The target is the sigma factor-binding protein Crl from Candidatus Hamiltonella defensa.

Target sequence: MPLINAHPKCKLMKCFAALGPYLRESQCQKDYFFFDCLAVCVDIKFALEKRQFWGWWLELRPEDKCFIYTYQFGLYTQDEQWMVKKIKAADIQQKLETTFIDFYERLNEMLASIDCEL

Starting binder sequence: NSIPKDIDLSAEQKKILEEIFEIAKSYKDIDLKVKKLKDENGEKEIYIIIPQIKNKKKSERYNIEKDLSSKIEKVLSKSKDFDPKTLKYAAELQ

Predicted starting complex, target first:
């Protein structure tokens, strides 16, 4: 059974999904994993399909013997697209950071445990 | 804080990277990496890689990375000769 081609990715996707409700499997590719969090609704008065959310997204890629990532805070629009947007409200910023830091550390710990298998 | 031999940079790009390396020196135990990596469009770009910060508390690691990446981005955004799309930054998890 070729671990490199199928089994390691399958197992890795399961591990990513277990970190929380953030993995977006339909947006993942062979060497690209996408996570996001819709953390704070902007205005609940809008219809559900028109609501926007403050949140974050993280792109993760395997690279040689490690993983590299980027992340952004911003606005998830009705068009189902992320926009980088400055958050002015401190309580919203703190809510985003709280959820992101929790996820970030769980991801970091999971990836470190995979690298240390012996 | 070094530039691999296989990465060909202009004099201006080297100057910008040296400024970024000087910023990183104020952060103990951080050694920035420079790599040529494919982006999601398959184009090779030069990345400044913030290595995983070890031996720190969880929130402290995040704050250090956030602070450093903000300073790196400011240097990159001030350069009229650098296109942000041709020199990016990322962070490492291991």

Every structure here is a model, and every statement about binding comes from a computed assessment of the interface, not from a measurement.

Leu37His/Tyr47Gln/Tyr62Lys ranks far worse than the starting design. Originally, binder Leu37 rests against target Glu63, Tyr47 hydrogen-bonds to target Arg61, and Tyr62, on the binder's second helix, lies among target Tyr71, Glu97, Phe100 and Ile101. The mutant has no reliable placement. A charge in that largely nonpolar patch may be costly, but the three mutations cannot be separated.

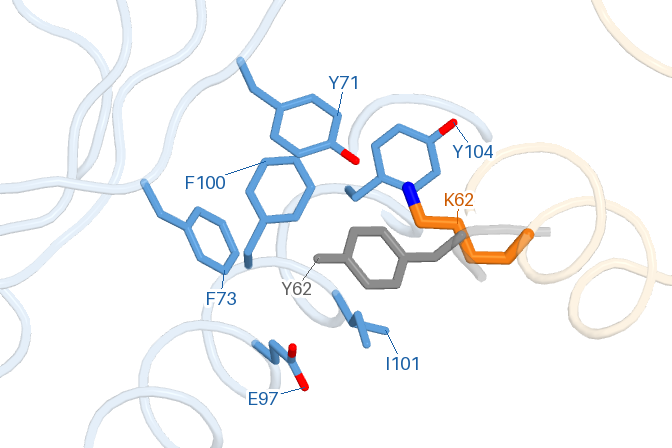
Tyr62Lys near target Tyr71, Glu97, Phe100 and Ile101, with the old side chain gray, the new one orange and target residues blue. Dashes in these pictures mark polar contacts in a single prediction; a bond that most other predictions lack is treated as absent in the text.

With Glu65Phe/Ala90Leu/Leu93Ile, predicted affinity decreases sharply. Binder Glu65 normally hydrogen-bonds to target Tyr69 and Tyr104, which phenylalanine cannot do. Binder Ala90 only grazes the target, while Leu93 pairs its backbone with target Phe67 and leans on residues including Leu107 and Leu111. The new complex is too uncertain to interpret.

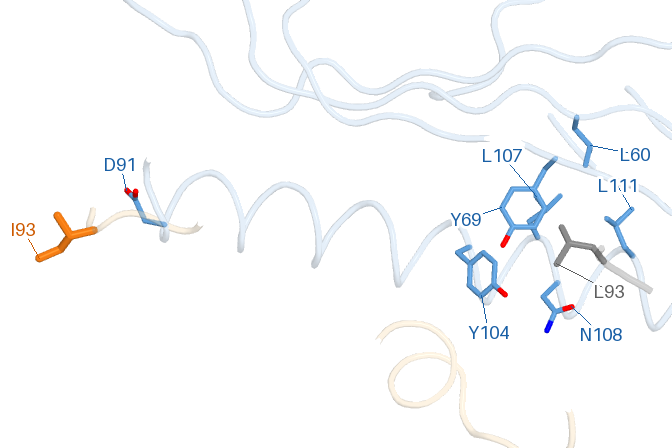
Leu93Ile overlaid on the earlier pose, near target Tyr69, Tyr104, Leu107 and Leu111.

Glu40His/Tyr62Ile comes out far behind in the prediction, with no dependable pose. Histidine removes a negative charge from a binder loop close to target Glu59. Any relief this gives may be outweighed by the loss of the ring at binder position 62.

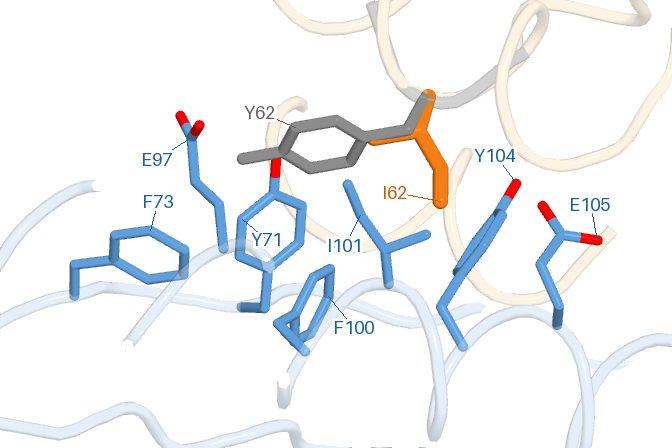
Tyr62Ile overlaid on the earlier pose, near target Tyr71, Phe100 and Ile101.

For Tyr62Ile/Glu65Asp/Glu92Ile, computed binding goes down steeply, and the model cannot place the binder. Besides losing the ring, the binder changes the residue lying against target Cys66. Aspartate keeps the charge at binder position 65 but may be too short to reach the target's tyrosines.

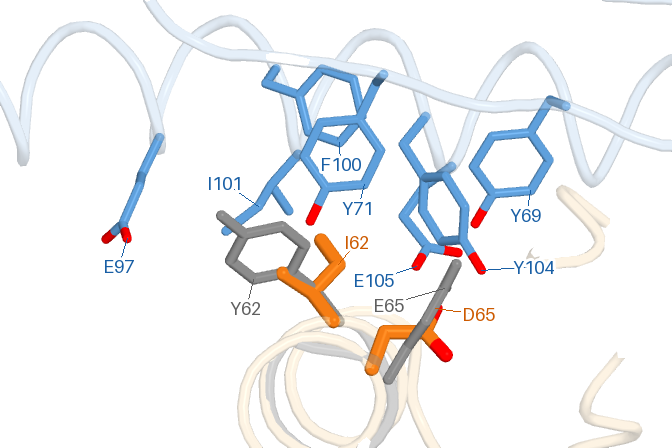
Tyr62Ile and Glu65Asp superposed on the earlier pose, with target Tyr69, Tyr71, Phe100 and Tyr104.

Tyr62Ser/Leu93Trp ranks far worse. Both binder positions start out well packed. Serine could leave a gap by target Phe100, and tryptophan could crowd target Leu107 and Leu111, though there is no trustworthy pose to confirm either.

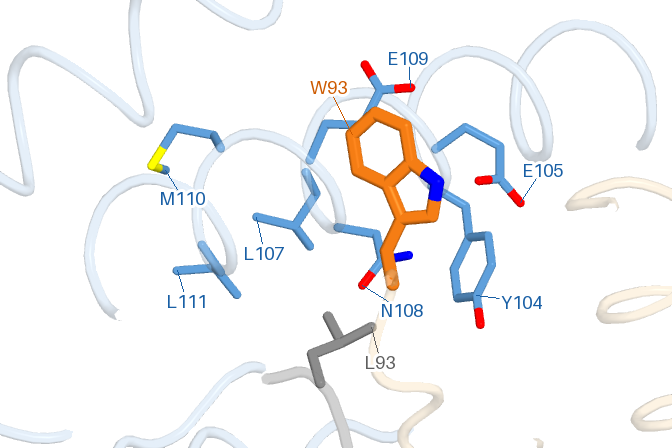
Leu93Trp on the earlier pose, beside target Tyr104, Leu107, Asn108 and Leu111.

Lys58Gln/Tyr89Glu comes out behind in the prediction, and the binder docks differently. Binder Lys58 lies against target Glu105, whereas glutamine finds no lasting partner. On the binder's third strand, position 89 trades a glancing contact with target Thr70 for one with target Leu48.

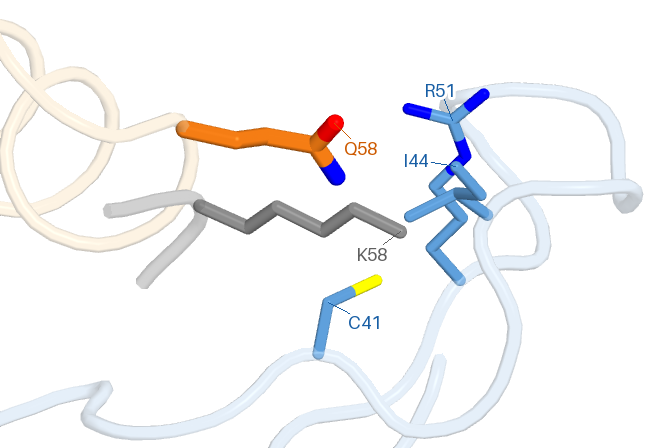
Lys58Gln with the old binder laid onto the new pose, near target Cys41, Ile44 and Arg51.

With Lys38Arg/Glu65Trp/Ala91Trp, predicted affinity decreases greatly, and no clear binding mode emerges. In the starting design, binder Lys38 has a backbone hydrogen bond to target Arg61, and binder Ala91 pairs backbone to backbone with target Tyr69. The tryptophans may be too bulky for this close approach.

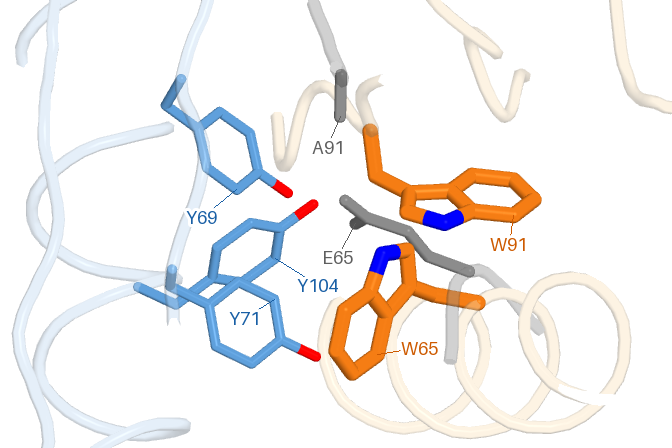
Ala91Trp and Glu65Trp on the earlier pose, with target Tyr69, Tyr71 and Tyr104.

Glu65Leu/Lys66Ile/Glu92Ser ranks far worse and cannot be positioned reliably. Nonpolar side chains can reproduce neither the hydrogen bonds of binder Glu65 nor the salt bridge from binder Lys66 to target Glu97. This part of the helix seems to need polar groups, although the change beside target Cys66 may also contribute.

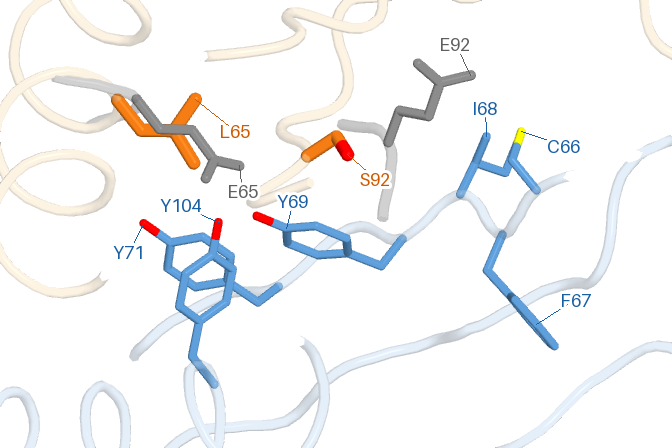
Glu92Ser and Glu65Leu overlaid on the earlier pose, near target Cys66, Tyr69 and Tyr104.

For Arg61His/Tyr62Phe, computed binding goes down. Binder Phe62 stays in the tyrosine's patch and also reaches target Phe73 and Tyr104. Binder His61 touches target Tyr104 but lacks arginine's salt bridge to target Glu105. The pose shifts, breaking the backbone pairing of binder Ala91 with target Tyr69, so lost polar contacts may account for the decline.

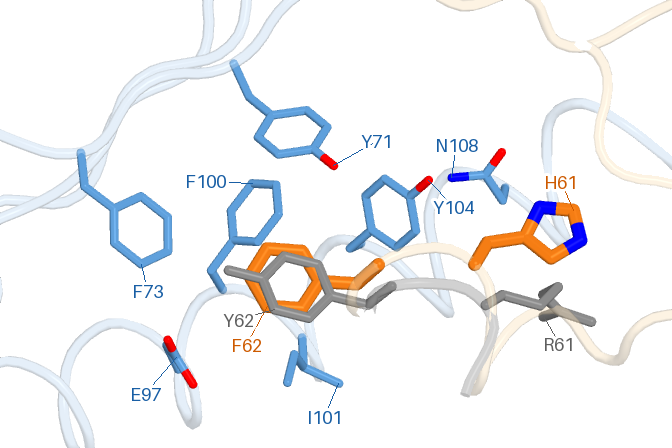
Tyr62Phe and Arg61His among target Tyr71, Phe73, Phe100 and Tyr104.

Lys58Arg/Tyr89Asp/Ala91Phe falls far behind in the prediction. Arginine preserves the charge near target Glu105, so the more drastic mutations on the binder's third strand, beside target Tyr69 and Thr70, are likelier causes. Without a credible pose, that remains a guess.

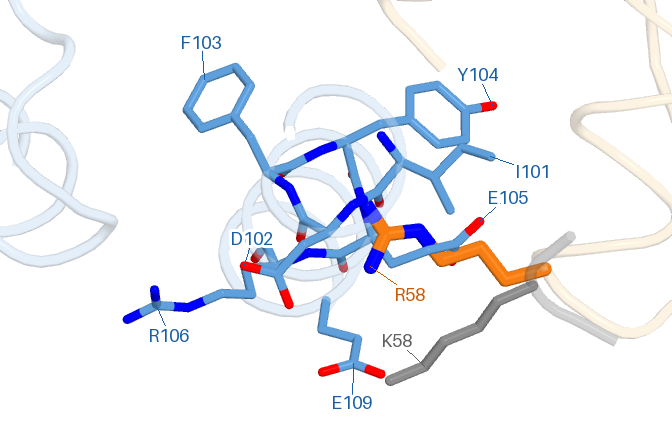
Lys58Arg superposed on the earlier pose, near target Ile101, Glu105 and Glu109.

With Glu65Asn/Ala90Leu, predicted affinity decreases sharply, leaving the placement unresolved. Asparagine is neutral and shorter than glutamate, and may miss target Tyr69 and Tyr104. Leucine also adds bulk where binder Ala90 only brushes the target strand from Ile68 to Thr70.

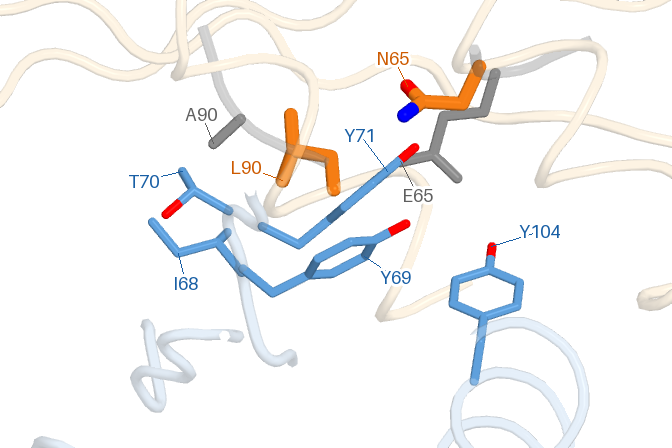
Glu65Asn and Ala90Leu on the earlier pose, with target Ile68, Tyr69, Thr70 and Tyr104.

Lys38Ser/Gln94Asn ranks better and replaces the starting design as the best design so far. The old hydrogen bonds to target Arg61 and Asp115 disappear, and neither new residue holds a contact, so local interactions do not explain the gain. The pose shifts, bringing binder Ile49 and Lys88 onto target Ile68 and taking binder Glu40 away from target Glu59, either of which may help. Binder Glu65 now lies against target Tyr104 but loses its bond to Tyr69, and binder Leu37 leaves target Glu63.

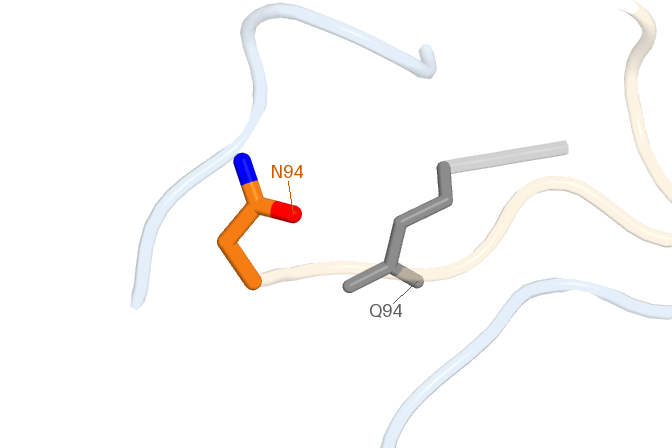
Gln94Asn with the old binder laid onto the new pose and no target residue near enough to draw.

For Glu40Gln/Lys58Met, computed binding goes up, and both mutations are carried forward. Binder Glu40 and Lys58 give up their current salt bridges to target Arg61 and Glu109, respectively. Gln40 has no stable partner, but Met58 lies along target Tyr104, Glu105 and Asn108, a helical surface that may suit a flexible nonpolar chain. Nearby, binder Arg61 and Glu65 gain hydrogen bonds to target Tyr69 and Tyr71, and binder Tyr62 reaches target Phe73. Some contacts lapse, including binder Ile49 on target Ile68.

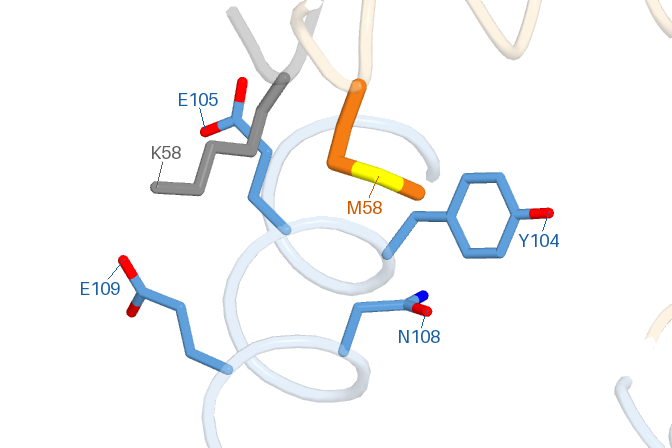
Lys58Met beside target Tyr104, Glu105, Asn108 and Glu109.

Ser38Lys/Gln40Lys/Leu93Ile comes out ahead in the prediction and becomes the best design so far. The restored binder Lys38 only skims target Arg61, while Lys40 settles against target Tyr32. Binder position 93 already pairs with the backbone of target Lys65 instead of Phe67; isoleucine keeps that bond and the packing on both residues, and adds target Cys66. Binder Leu37 and Ile49 return to target Glu63 and Ile68, and binder Arg61 bonds to target Asn108. No single mutation can be credited.

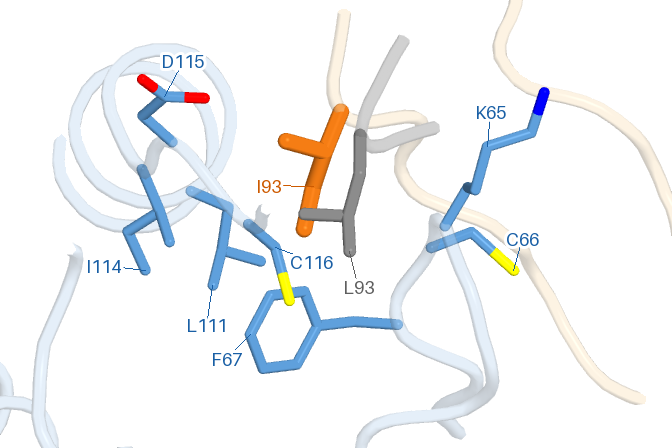
Leu93Ile near target Lys65, Cys66, Phe67 and Leu111.

Lys40Glu/Glu92Asp ranks far worse than the best design so far. Binder position 40 leaves target Tyr32 and puts a negative charge beside target Glu59, whereas position 92 makes only faint contact before and after. Repulsion is therefore a plausible cause. Binder Ile49 also comes off target Ile68, and binder Glu65 loses its bond to target Tyr71 and its packing on Tyr104.

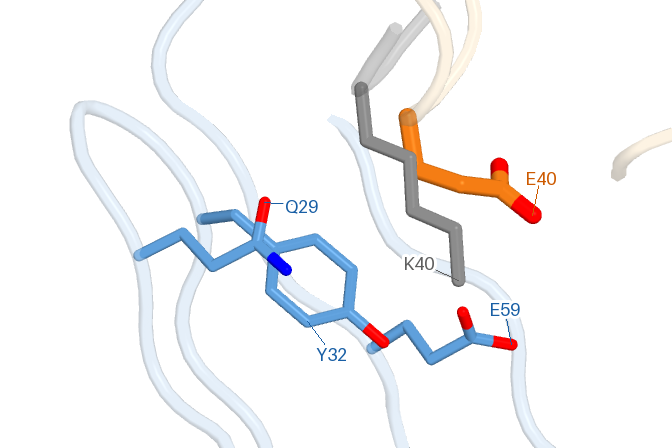
Lys40Glu with target Gln29, Tyr32 and Glu59.

With Arg61Ser/Glu92Met, computed binding goes down steeply, and the pose becomes uncertain. Binder Arg61 hydrogen-bonds to target Tyr69 and Asn108, linking a strand to a helix across a distance serine is unlikely to span. Binder Glu92 is peripheral, but an effect of methionine cannot be excluded.

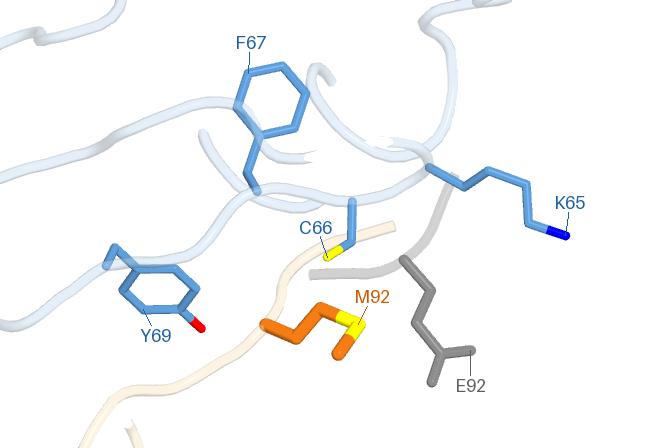
Glu92Met overlaid on the earlier pose, near target Lys65, Cys66 and Phe67.

For Leu37Ile/Ile49Phe, predicted affinity decreases. These binder strand positions lose their hold on target Glu63 and Ile68, and binder Arg61 loses its bond to target Asn108. Both replacements are still hydrophobic, which suggests that shape matters here.

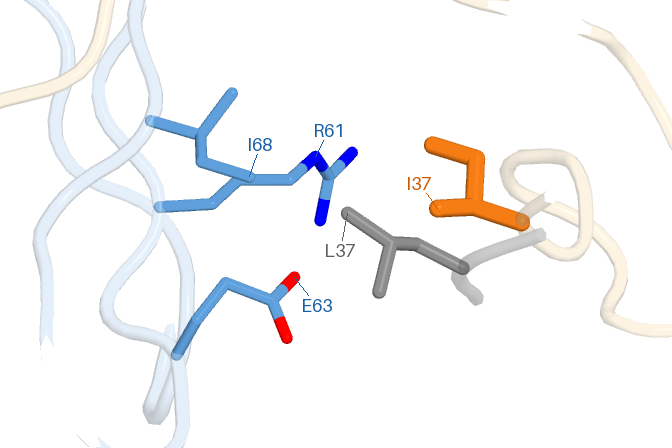
Leu37Ile near target Arg61, Glu63 and Ile68.

Tyr62Val/Ala91Ser comes out behind in the prediction. Valine touches target Phe100, Ile101 and Tyr104 but gives up Tyr71, Phe73 and the hydrogen bond to Glu97. Binder Ser91 keeps the backbone pairing with target Phe67 and adds a hydrogen bond to that backbone, apparently too little to compensate. Binder Ile49 also slips off target Ile68.

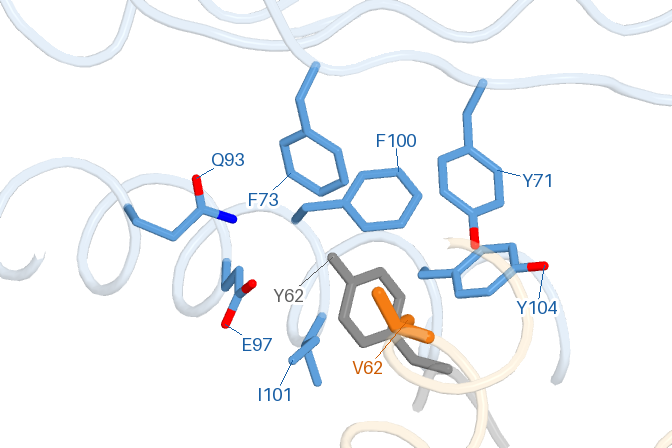
Tyr62Val among target Tyr71, Phe73, Glu97, Phe100 and Ile101.

Ser59Thr/Tyr62Ile/Ile93Val ranks far worse. Binder position 59 stays on target Ile101, while Ile62, like valine, misses target Tyr71, Phe73 and Glu97. Binder Val93 keeps its backbone bond but exchanges target Cys66 for Ile114, and binder Ile48 replaces Ile49 on target Ile68. The missing ring probably contributes, though the contacts do not show why this loss is so large.

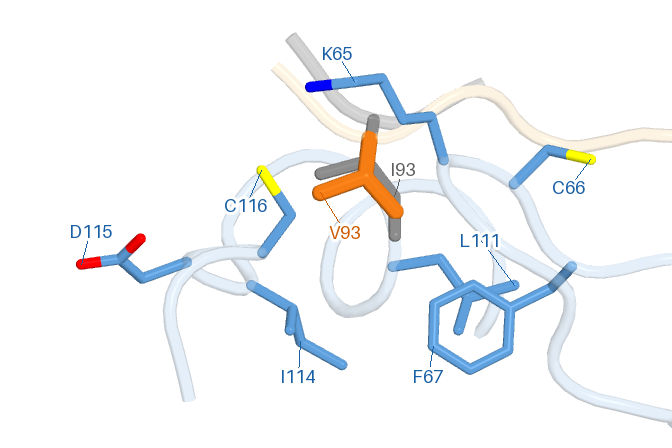
Ile93Val near target Lys65, Cys66, Phe67 and Ile114.

The best design overall is the one produced by Ser38Lys/Gln40Lys/Leu93Ile. It differs from the start by Glu40Lys/Lys58Met/Leu93Ile/Gln94Asn, ranks far better, and has a confidently predicted interface.

Final binder sequence: NSIPKDIDLSAEQKKILEEIFEIAKSYKDIDLKVKKLKDKNGEKEIYIIIPQIKNKKMSERYNIEKDLSSKIEKVLSKSKDFDPKTLKYAAEIN

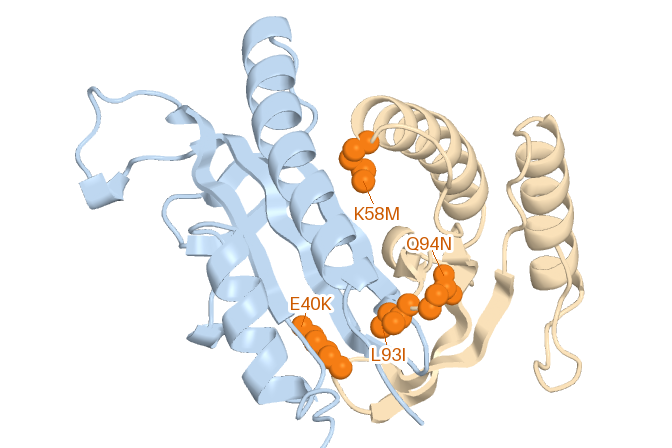
The whole final complex, with the target pale blue, the binder pale orange and side chains that differ from the start as orange spheres.

The predictions favor a binder helix set against the target's aromatic surface. Binder position 62 is best served by tyrosine, whose ring meets target Tyr71, Phe73, Phe100 and Ile101 and which also hydrogen-bonds to Glu97. Long polar binder side chains surround it: Arg61 for target Tyr69 and Asn108, Glu65 for target Tyr71 and Tyr104, and Lys66 for target Glu97. Every mutant that alters one of these four ranks worse, though always with other mutations present. Methionine at binder position 58 extends the packing along the target helix.

They also favor backbone pairing from binder Tyr89, Ala91 and Ile93 to target Tyr69, Phe67 and Lys65, with a small side chain at 91 and a medium-sized hydrophobic one at 93. At the margins, binder Leu37, Lys40 and Ile49 suit target Glu63, Tyr32 and Ile68, respectively. On the evidence of these combined mutations, the things to avoid in the binder are an acid at 40 or 89, a nonaromatic residue at 62, short or nonpolar replacements at 61 and 65, and bulky side chains at 90 and 91.